# Designing an antibody Fv against a Listeria Knr4/Smi1-like protein

The target is a Knr4/Smi1-like domain-containing protein from Listeria.

Target sequence: MARNTKLARENGLSDAFIAIAEDGTGDLLCLRIGDSAELLREVYVWLHETCECEQIYRDLGEMIRMQE

Starting heavy chain (HC) and light chain (LC), each numbered sequentially: VH: EVKLEESGGGLVQPGRSMKLSCVASGFASGRYSMNWVRQSPEKGLEWIAQIRSYYRRRETYYSDSVKGRFTISRDDSKSSVYLQMKNLRSEDMGIYYCTWRYSGDDNWGQGTSVTVSS VL: DVVMTQTPLSLPVSLGDQASISCRSSQSLVNSGGIDLLHWYLQKPGQSPKLLIHRAKDRASGVPDRFSGSGSGTDFTLKISRVEAEDLGVYFCSQTLNHRVTFGGGTKLELK

Every structure and effect described here is a computed prediction, not a measurement.

## 1. HC p.Tyr54Arg

Does HC p.Tyr54Arg reduce the binder's affinity for the target? Yes, predicted affinity falls sharply.

In CDR-H2, Tyr54 rests against Met63, Met66 and Gln67 on a target helix. With arginine, the binder cannot be placed reliably, perhaps because a charged side chain suits these greasy methionines poorly. The starting design remains the incumbent, the best design so far and the basis for the next candidate.

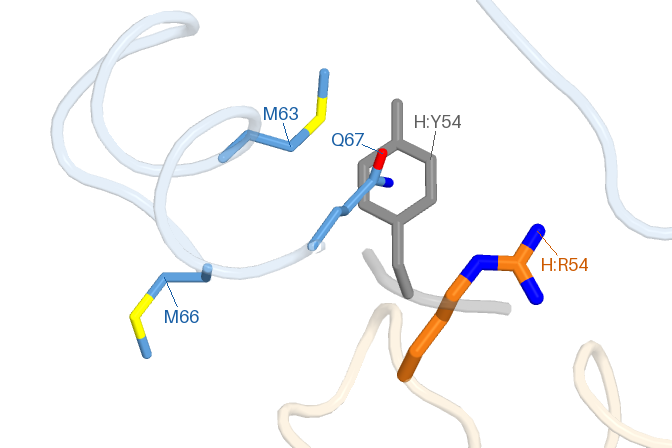
HC p.Tyr54Arg is shown with the old side chain gray, the new one orange, and target Met63, Met66 and Gln67 blue. Here and below, any dashes link polar atoms that lie close in one sampled model; the discussion ignores those that don't recur across predictions.

## 2. LC p.Asn98His

Is binding increased, decreased or unchanged by LC p.Asn98His? It is predicted to be essentially unchanged.

Asn98 in CDR-L3 hydrogen-bonds through its backbone to target Glu49, which histidine only grazes. LC Leu97 now leans on that glutamate, while HC Arg52 loses its hydrogen bond to target Thr25. The gain may offset the losses, and the change is not kept.

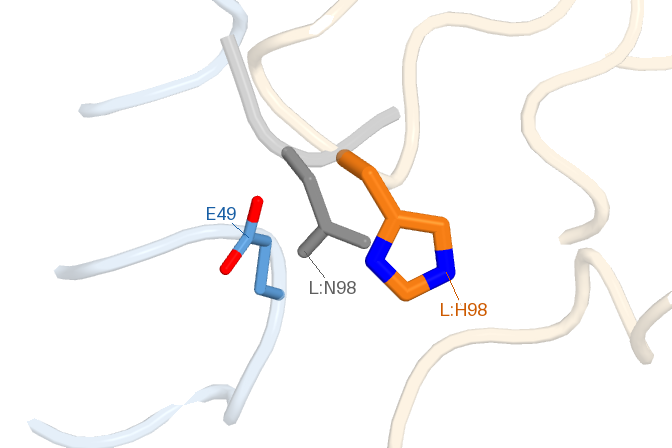
LC p.Asn98His is shown beside target Glu49.

## 3. HC p.Arg58Ile

If we swap in HC p.Arg58Ile, does the binder hold the target any differently? Yes, its modelled hold is far weaker.

Arg58 in CDR-H2 hydrogen-bonds to the backbone of target Met66 and Gln67. An isoleucine side chain cannot donate such bonds, which may be why no dependable complex emerges. The incumbent stays.

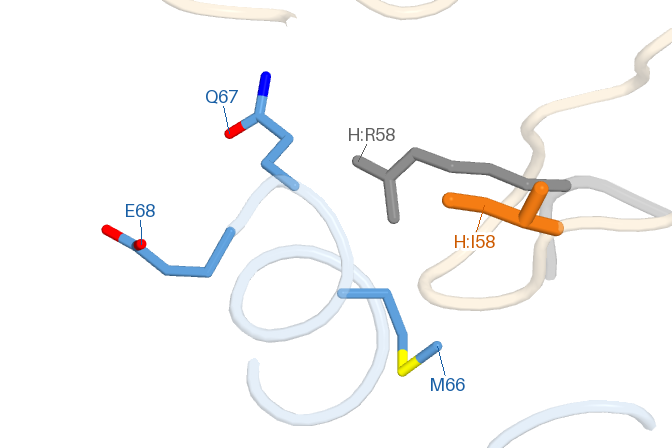
HC p.Arg58Ile is laid onto the earlier design's pose, near target Met66, Gln67 and Glu68.

## 4. HC p.Tyr55His

Does HC p.Tyr55His weaken binding? Yes, the prediction is much weaker binding.

Tyr55 in CDR-H2 lies against target Asp23, Leu29 and Met63 and hydrogen-bonds to the backbone of target Glu22 and Asp23. Its own backbone bonds to target Tyr57. The candidate's placement is uncertain, but histidine is plausibly too small and polar for this partly hydrophobic site. Tyrosine stays.

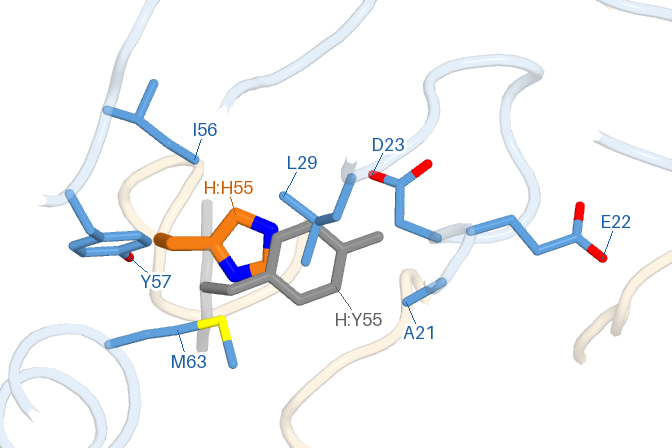
HC p.Tyr55His appears among target Glu22, Asp23, Leu29, Tyr57 and Met63.

## 5. HC p.Tyr32Asp + HC p.Tyr55Leu + LC p.Ser32Asp

After HC p.Tyr32Asp + HC p.Tyr55Leu + LC p.Ser32Asp, does the binder bind more or less tightly? Far less tightly, the model suggests.

In the incumbent, HC Tyr32 touches target Asp23, and LC Ser32 bonds to the backbone of target Glu49. Aspartates could be repelled by those acids, while leucine removes the ring at HC position 55. No trustworthy structure results, and no single change can be blamed. All are dropped.

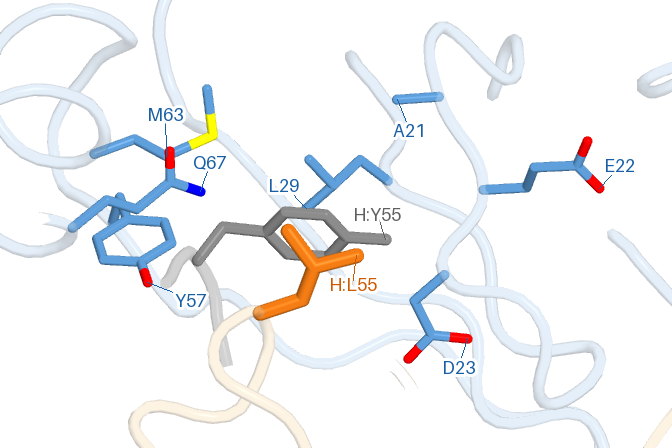
HC p.Tyr55Leu is shown with target Glu22, Asp23, Leu29, Tyr57 and Met63.

## 6. HC p.Arg56Gln

If we keep only changes that improve binding, does HC p.Arg56Gln qualify? It doesn't; predicted binding goes down.

Arg56 in CDR-H2 forms a salt bridge with target Asp27 and touches target Val45. Glutamine's contacts cannot be read with confidence, but it is shorter and neutral, so losing the charge pair is a likely cost.

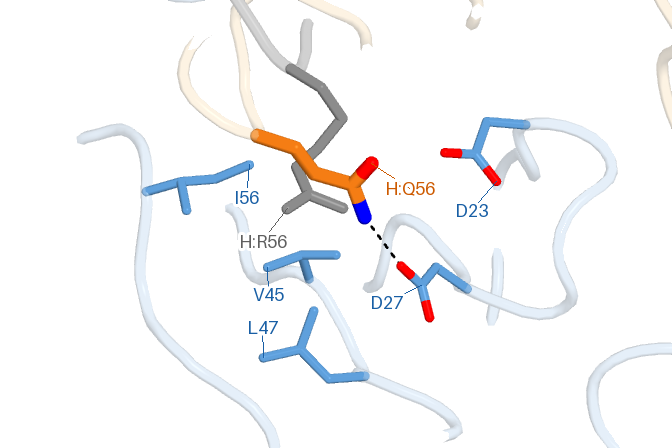
HC p.Arg56Gln appears near target Asp23, Asp27 and Val45.

## 7. LC p.His99Phe

Does LC p.His99Phe reduce affinity for the target? Yes, computed affinity decreases.

His99 in CDR-L3 only brushes target Glu49, and the phenylalanine candidate has no well-defined binding arrangement. So faint a contact does not explain the loss. The incumbent stands.

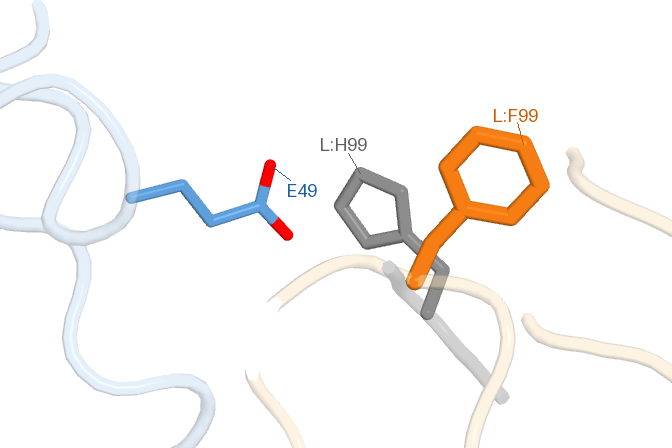
LC p.His99Phe is drawn with target Glu49.

## 8. LC p.His99Arg

Would you class binding after LC p.His99Arg as increased, decreased or unchanged? Decreased, according to the prediction.

Arginine might seem a natural partner for target Glu49, near the original histidine, yet the model settles on no reliable complex. Both replacements are bulkier than histidine, so space may be limiting, though the contacts do not show it. Histidine stays.

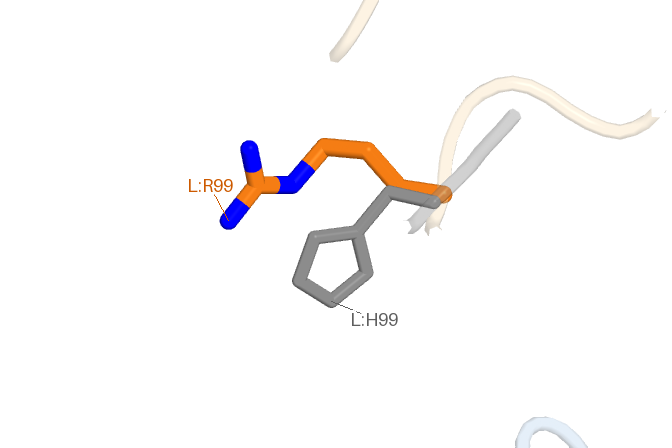
LC p.His99Arg is shown with no target residue close enough to draw.

## 9. HC p.Tyr55Trp

With HC p.Tyr55Trp swapped in, does the binder hold on any differently? Yes, it is predicted to hold on far better.

Tryptophan gives up tyrosine's hydrogen bonds to the backbone of target Glu22 and Asp23. It keeps the other contacts and adds packing against target Ala21, Glu22 and Leu28. The larger ring system probably fills the site more completely, outweighing the lost hydroxyl. This candidate becomes the incumbent.

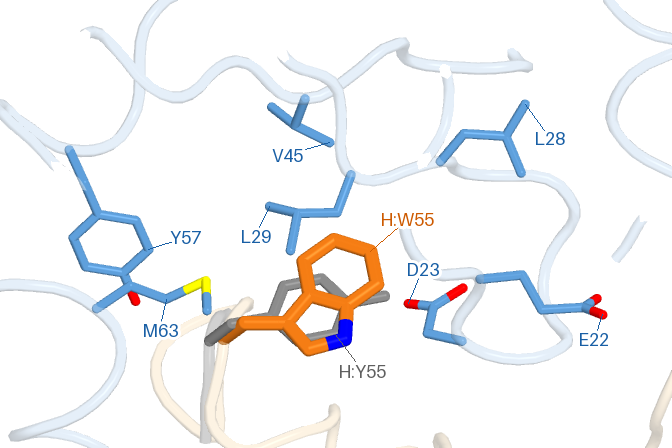
HC p.Tyr55Trp appears among target Glu22, Asp23, Leu28, Leu29, Tyr57 and Met63.

## 10. HC p.Tyr32Val + HC p.Arg56Tyr + LC p.Ile35Phe

Does HC p.Tyr32Val + HC p.Arg56Tyr + LC p.Ile35Phe weaken binding? Yes, modelled binding weakens greatly.

In the incumbent, HC Tyr32 lies against target Glu22 and Asp23, HC Arg56 pairs with target Asp27, and LC Ile35 touches target Asn11. The new contacts are too uncertain to interpret. Losing the salt bridge may contribute, as with glutamine earlier, but the effects cannot be separated. None of these changes is kept.

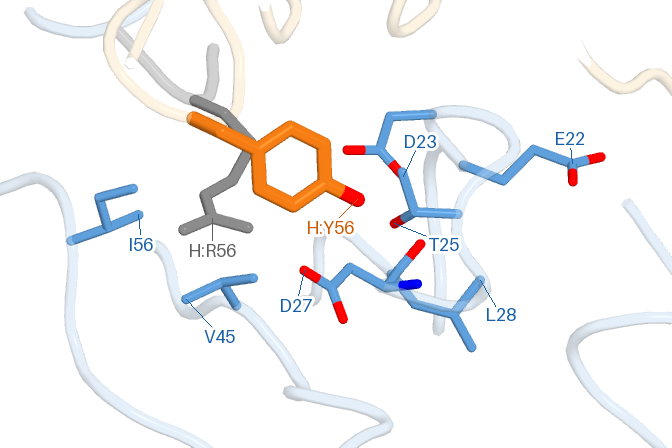
HC p.Arg56Tyr is overlaid on the earlier design's pose, near target Asp23, Asp27 and Val45.

## 11. HC p.Ser103Asp

After HC p.Ser103Asp, is the target bound more or less tightly? More tightly, in the prediction.

Ser103 in CDR-H3 hydrogen-bonds to target Arg3 and Glu22. Aspartate bonds to the backbone of target Met1, Ala2, Arg3 and Asn4, where a helix begins. Exposed backbone NH groups at a helix start welcome a carboxylate, which may outweigh the like charge of nearby target Glu22. HC Asp105 also gains a salt bridge to target Arg3, and HC Tyr54 regains contact with target Met63. The change joins HC Trp55 in the incumbent.

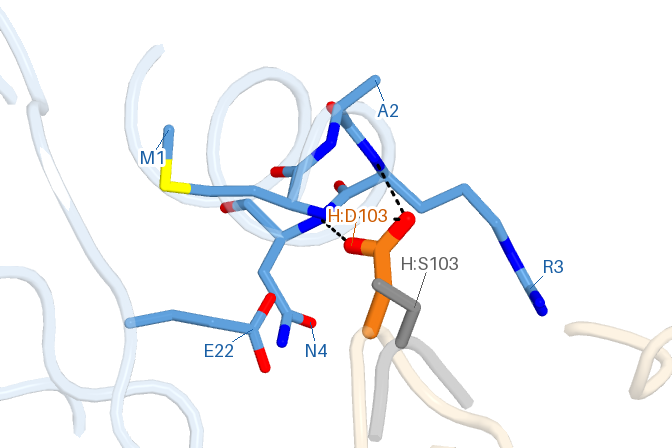
HC p.Ser103Asp is shown with target Met1, Ala2, Arg3, Asn4 and Glu22.

## 12. HC p.Ser33Lys + HC p.Asp103Tyr + LC p.Ile35Leu

If our budget covers only improvements, does HC p.Ser33Lys + HC p.Asp103Tyr + LC p.Ile35Leu qualify? It doesn't; predicted binding drops steeply.

Beforehand, HC Ser33 hydrogen-bonds to target Asp23, HC Asp103 engages the target's N-terminus, and LC Ile35 touches target Leu7 and Asn11. Afterward, no convincing arrangement is found. Lysine may crowd its site, and tyrosine removes the carboxylate, but neither effect is isolated.

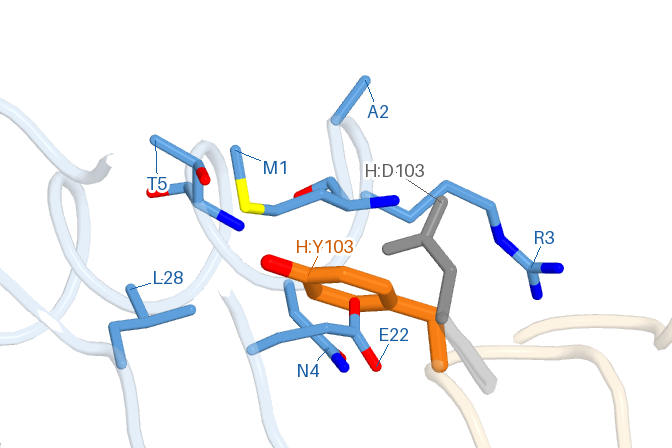
HC p.Asp103Tyr is placed on the earlier design's pose, beside target Met1 through Thr5 and Glu22.

## 13. HC p.Asp105Leu

Does HC p.Asp105Leu lower the binder's affinity? Yes, affinity is expected to decrease.

Asp105 in CDR-H3 pairs with target Arg3, whereas leucine finds no lasting partner. HC Asp103 also lets go of target Met1 and Ala2, suggesting that the two aspartates work together. A new salt bridge from HC Arg58 to target Glu68 apparently fails to compensate, and the incumbent stays.

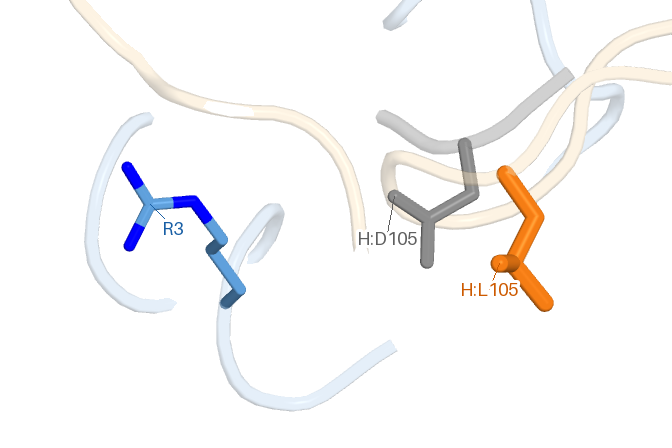
HC p.Asp105Leu is drawn with target Arg3.

## 14. HC p.Trp55Phe

Does HC p.Trp55Phe leave binding increased, decreased or unchanged? Greatly decreased, the model predicts.

Phenylalanine still meets target Glu22, Asp23 and Leu29 and picks up Ala21, but it loses target Leu28 and Met63. The backbone bond to target Tyr57 shifts to HC Tyr54. With neither tryptophan's breadth nor tyrosine's hydroxyl, this ring seems a poorer fit. Tryptophan stays.

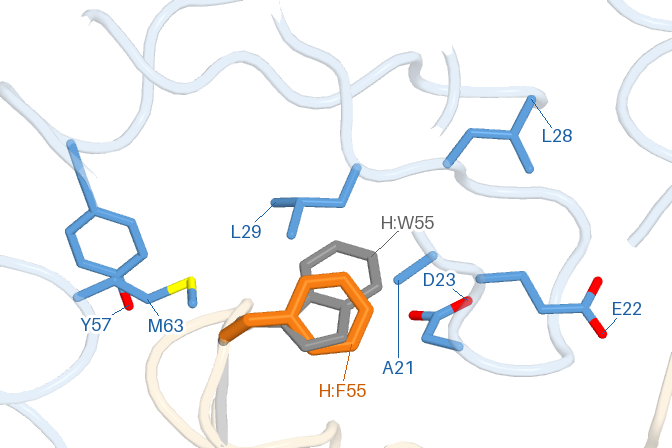
HC p.Trp55Phe appears among target Ala21, Glu22, Asp23, Leu28, Leu29 and Met63.

## 15. HC p.Arg31Leu + HC p.Tyr54Phe + LC p.Ile35Thr

If we swap in HC p.Arg31Leu + HC p.Tyr54Phe + LC p.Ile35Thr, does the binder's hold differ? Yes, its predicted hold is better.

HC position 31 only skims target Glu22 and Asp23 either way. HC Phe54 keeps the packing against target Met63, Met66 and Gln67, so the hydroxyl looks dispensable. In CDR-L1, Thr35 still touches target Leu7 and now hydrogen-bonds to target Asn11, as isoleucine's side chain cannot. LC Ser61 gains a bond to target Arg3, while HC Tyr102 loses one to target Met1. No change can be credited alone, and all three enter the incumbent.

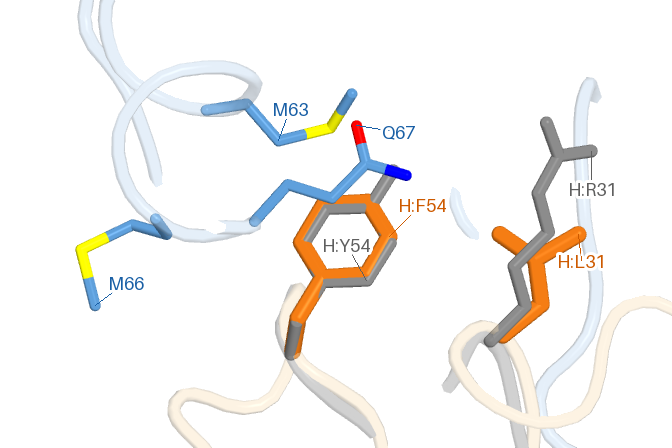
HC p.Tyr54Phe and HC p.Arg31Leu are shown with target Met63, Met66 and Gln67.

## 16. HC p.Phe54Lys + HC p.Arg57Gln + LC p.Gly33Thr

Does HC p.Phe54Lys + HC p.Arg57Gln + LC p.Gly33Thr weaken binding? Yes, computed binding is far weaker.

HC Arg57 ordinarily bonds to the backbone of target Ile56 and lies against target Tyr57 and Met66, while LC Gly33 scarcely reaches the target. The candidate's geometry is unresolved. Lysine at HC position 54 may suit the methionine patch as poorly as arginine seems to, though the other changes could matter too. The incumbent stands.

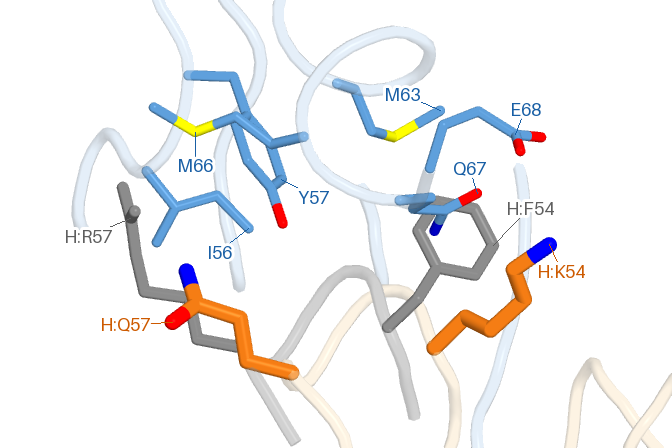
HC p.Phe54Lys and HC p.Arg57Gln appear with target Ile56, Tyr57, Met63 and Met66.

## 17. HC p.Arg58Ser + HC p.Tyr102Val + HC p.Gly104Lys

If only better binders go forward, does HC p.Arg58Ser + HC p.Tyr102Val + HC p.Gly104Lys qualify? It doesn't; modelled binding goes down.

HC Ser58 loses arginine's bonds to the backbone of target Met66 and Gln67. HC Val102 hardly reaches target Glu22, where tyrosine rests. HC Lys104 brings a positive charge against target Arg3, which glycine only grazes. Each is a plausible cost, but their shares are unknown.

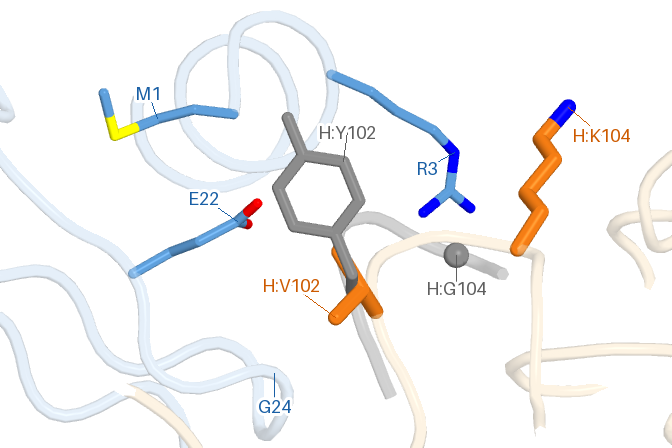
HC p.Tyr102Val and HC p.Gly104Lys are drawn with target Met1, Arg3, Glu22 and Gly24.

## 18. HC p.Arg101Asn

Does HC p.Arg101Asn reduce affinity? No, predicted affinity stays about level.

Arg101 in CDR-H3 makes only glancing contact with target Asp23 and Gly24. Asparagine settles against that glycine, while LC Ser61 loses its bond to target Arg3. The trade appears even, and the change is not kept.

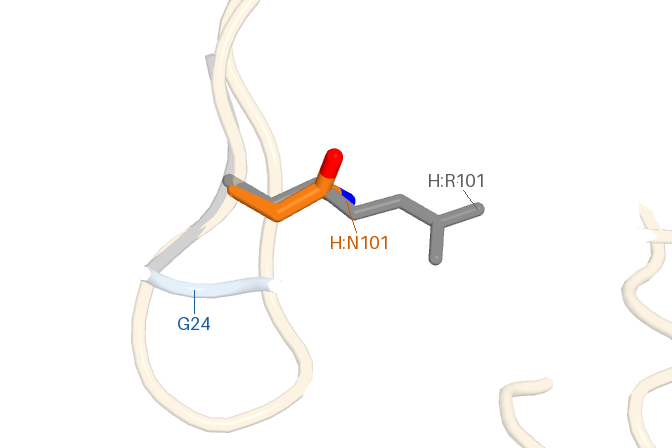
HC p.Arg101Asn is shown beside target Gly24.

## What this target wants from a binder

The best design carries HC p.Arg31Leu + HC p.Tyr54Phe + HC p.Tyr55Trp + HC p.Ser103Asp + LC p.Ile35Thr. It is predicted to bind far better than the starting design, with a confidently modelled interface.

Final sequence: VH: EVKLEESGGGLVQPGRSMKLSCVASGFASGLYSMNWVRQSPEKGLEWIAQIRSFWRRRETYYSDSVKGRFTISRDDSKSSVYLQMKNLRSEDMGIYYCTWRYDGDDNWGQGTSVTVSS VL: DVVMTQTPLSLPVSLGDQASISCRSSQSLVNSGGTDLLHWYLQKPGQSPKLLIHRAKDRASGVPDRFSGSGSGTDFTLKISRVEAEDLGVYFCSQTLNHRVTFGGGTKLELK

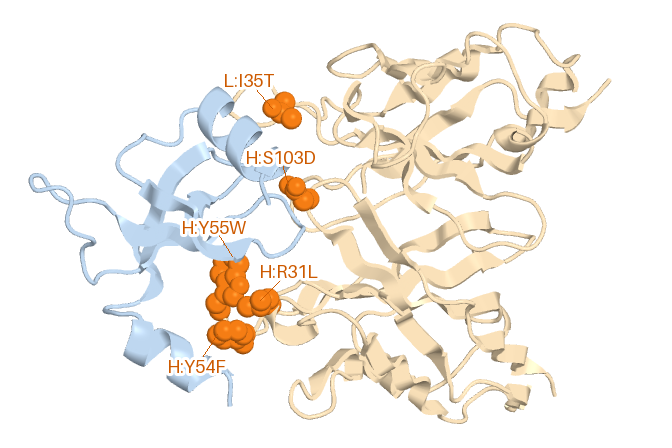
The final complex shows the target pale blue, the binder pale orange, and side chains that differ from the start as orange spheres.

In CDR-H2, the predictions favor tryptophan at position 55, spanning target Leu28, Leu29 and Met63, and an uncharged aromatic ring at 54 against the target's methionines. Around these they favor arginines: HC Arg52 and Arg56 for the acidic patch at target Asp23 and Asp27, and HC Arg57 and Arg58 for the target backbone.

The target's N-terminus calls for the opposite charge, with HC Asp103 at the helix start and HC Asp105 beside target Arg3. HC Tyr32, Ser33 and Tyr102 cover target Glu22 and Asp23. LC Asn31, Ser32, Asn98 and His99 hydrogen-bond to the target's His48 and Glu49 loop, and a small polar LC Thr35 appears to suit target Asn11, although it is never tested alone.

The predictions argue against smaller side chains at HC 55, positive charge at HC 54, removing the charges at HC 56, 58 or 105, and bulkier residues at LC 99. Less certainly, since the evidence comes from combined changes, they discourage acids at position 32 of either chain and lysine beside target Arg3.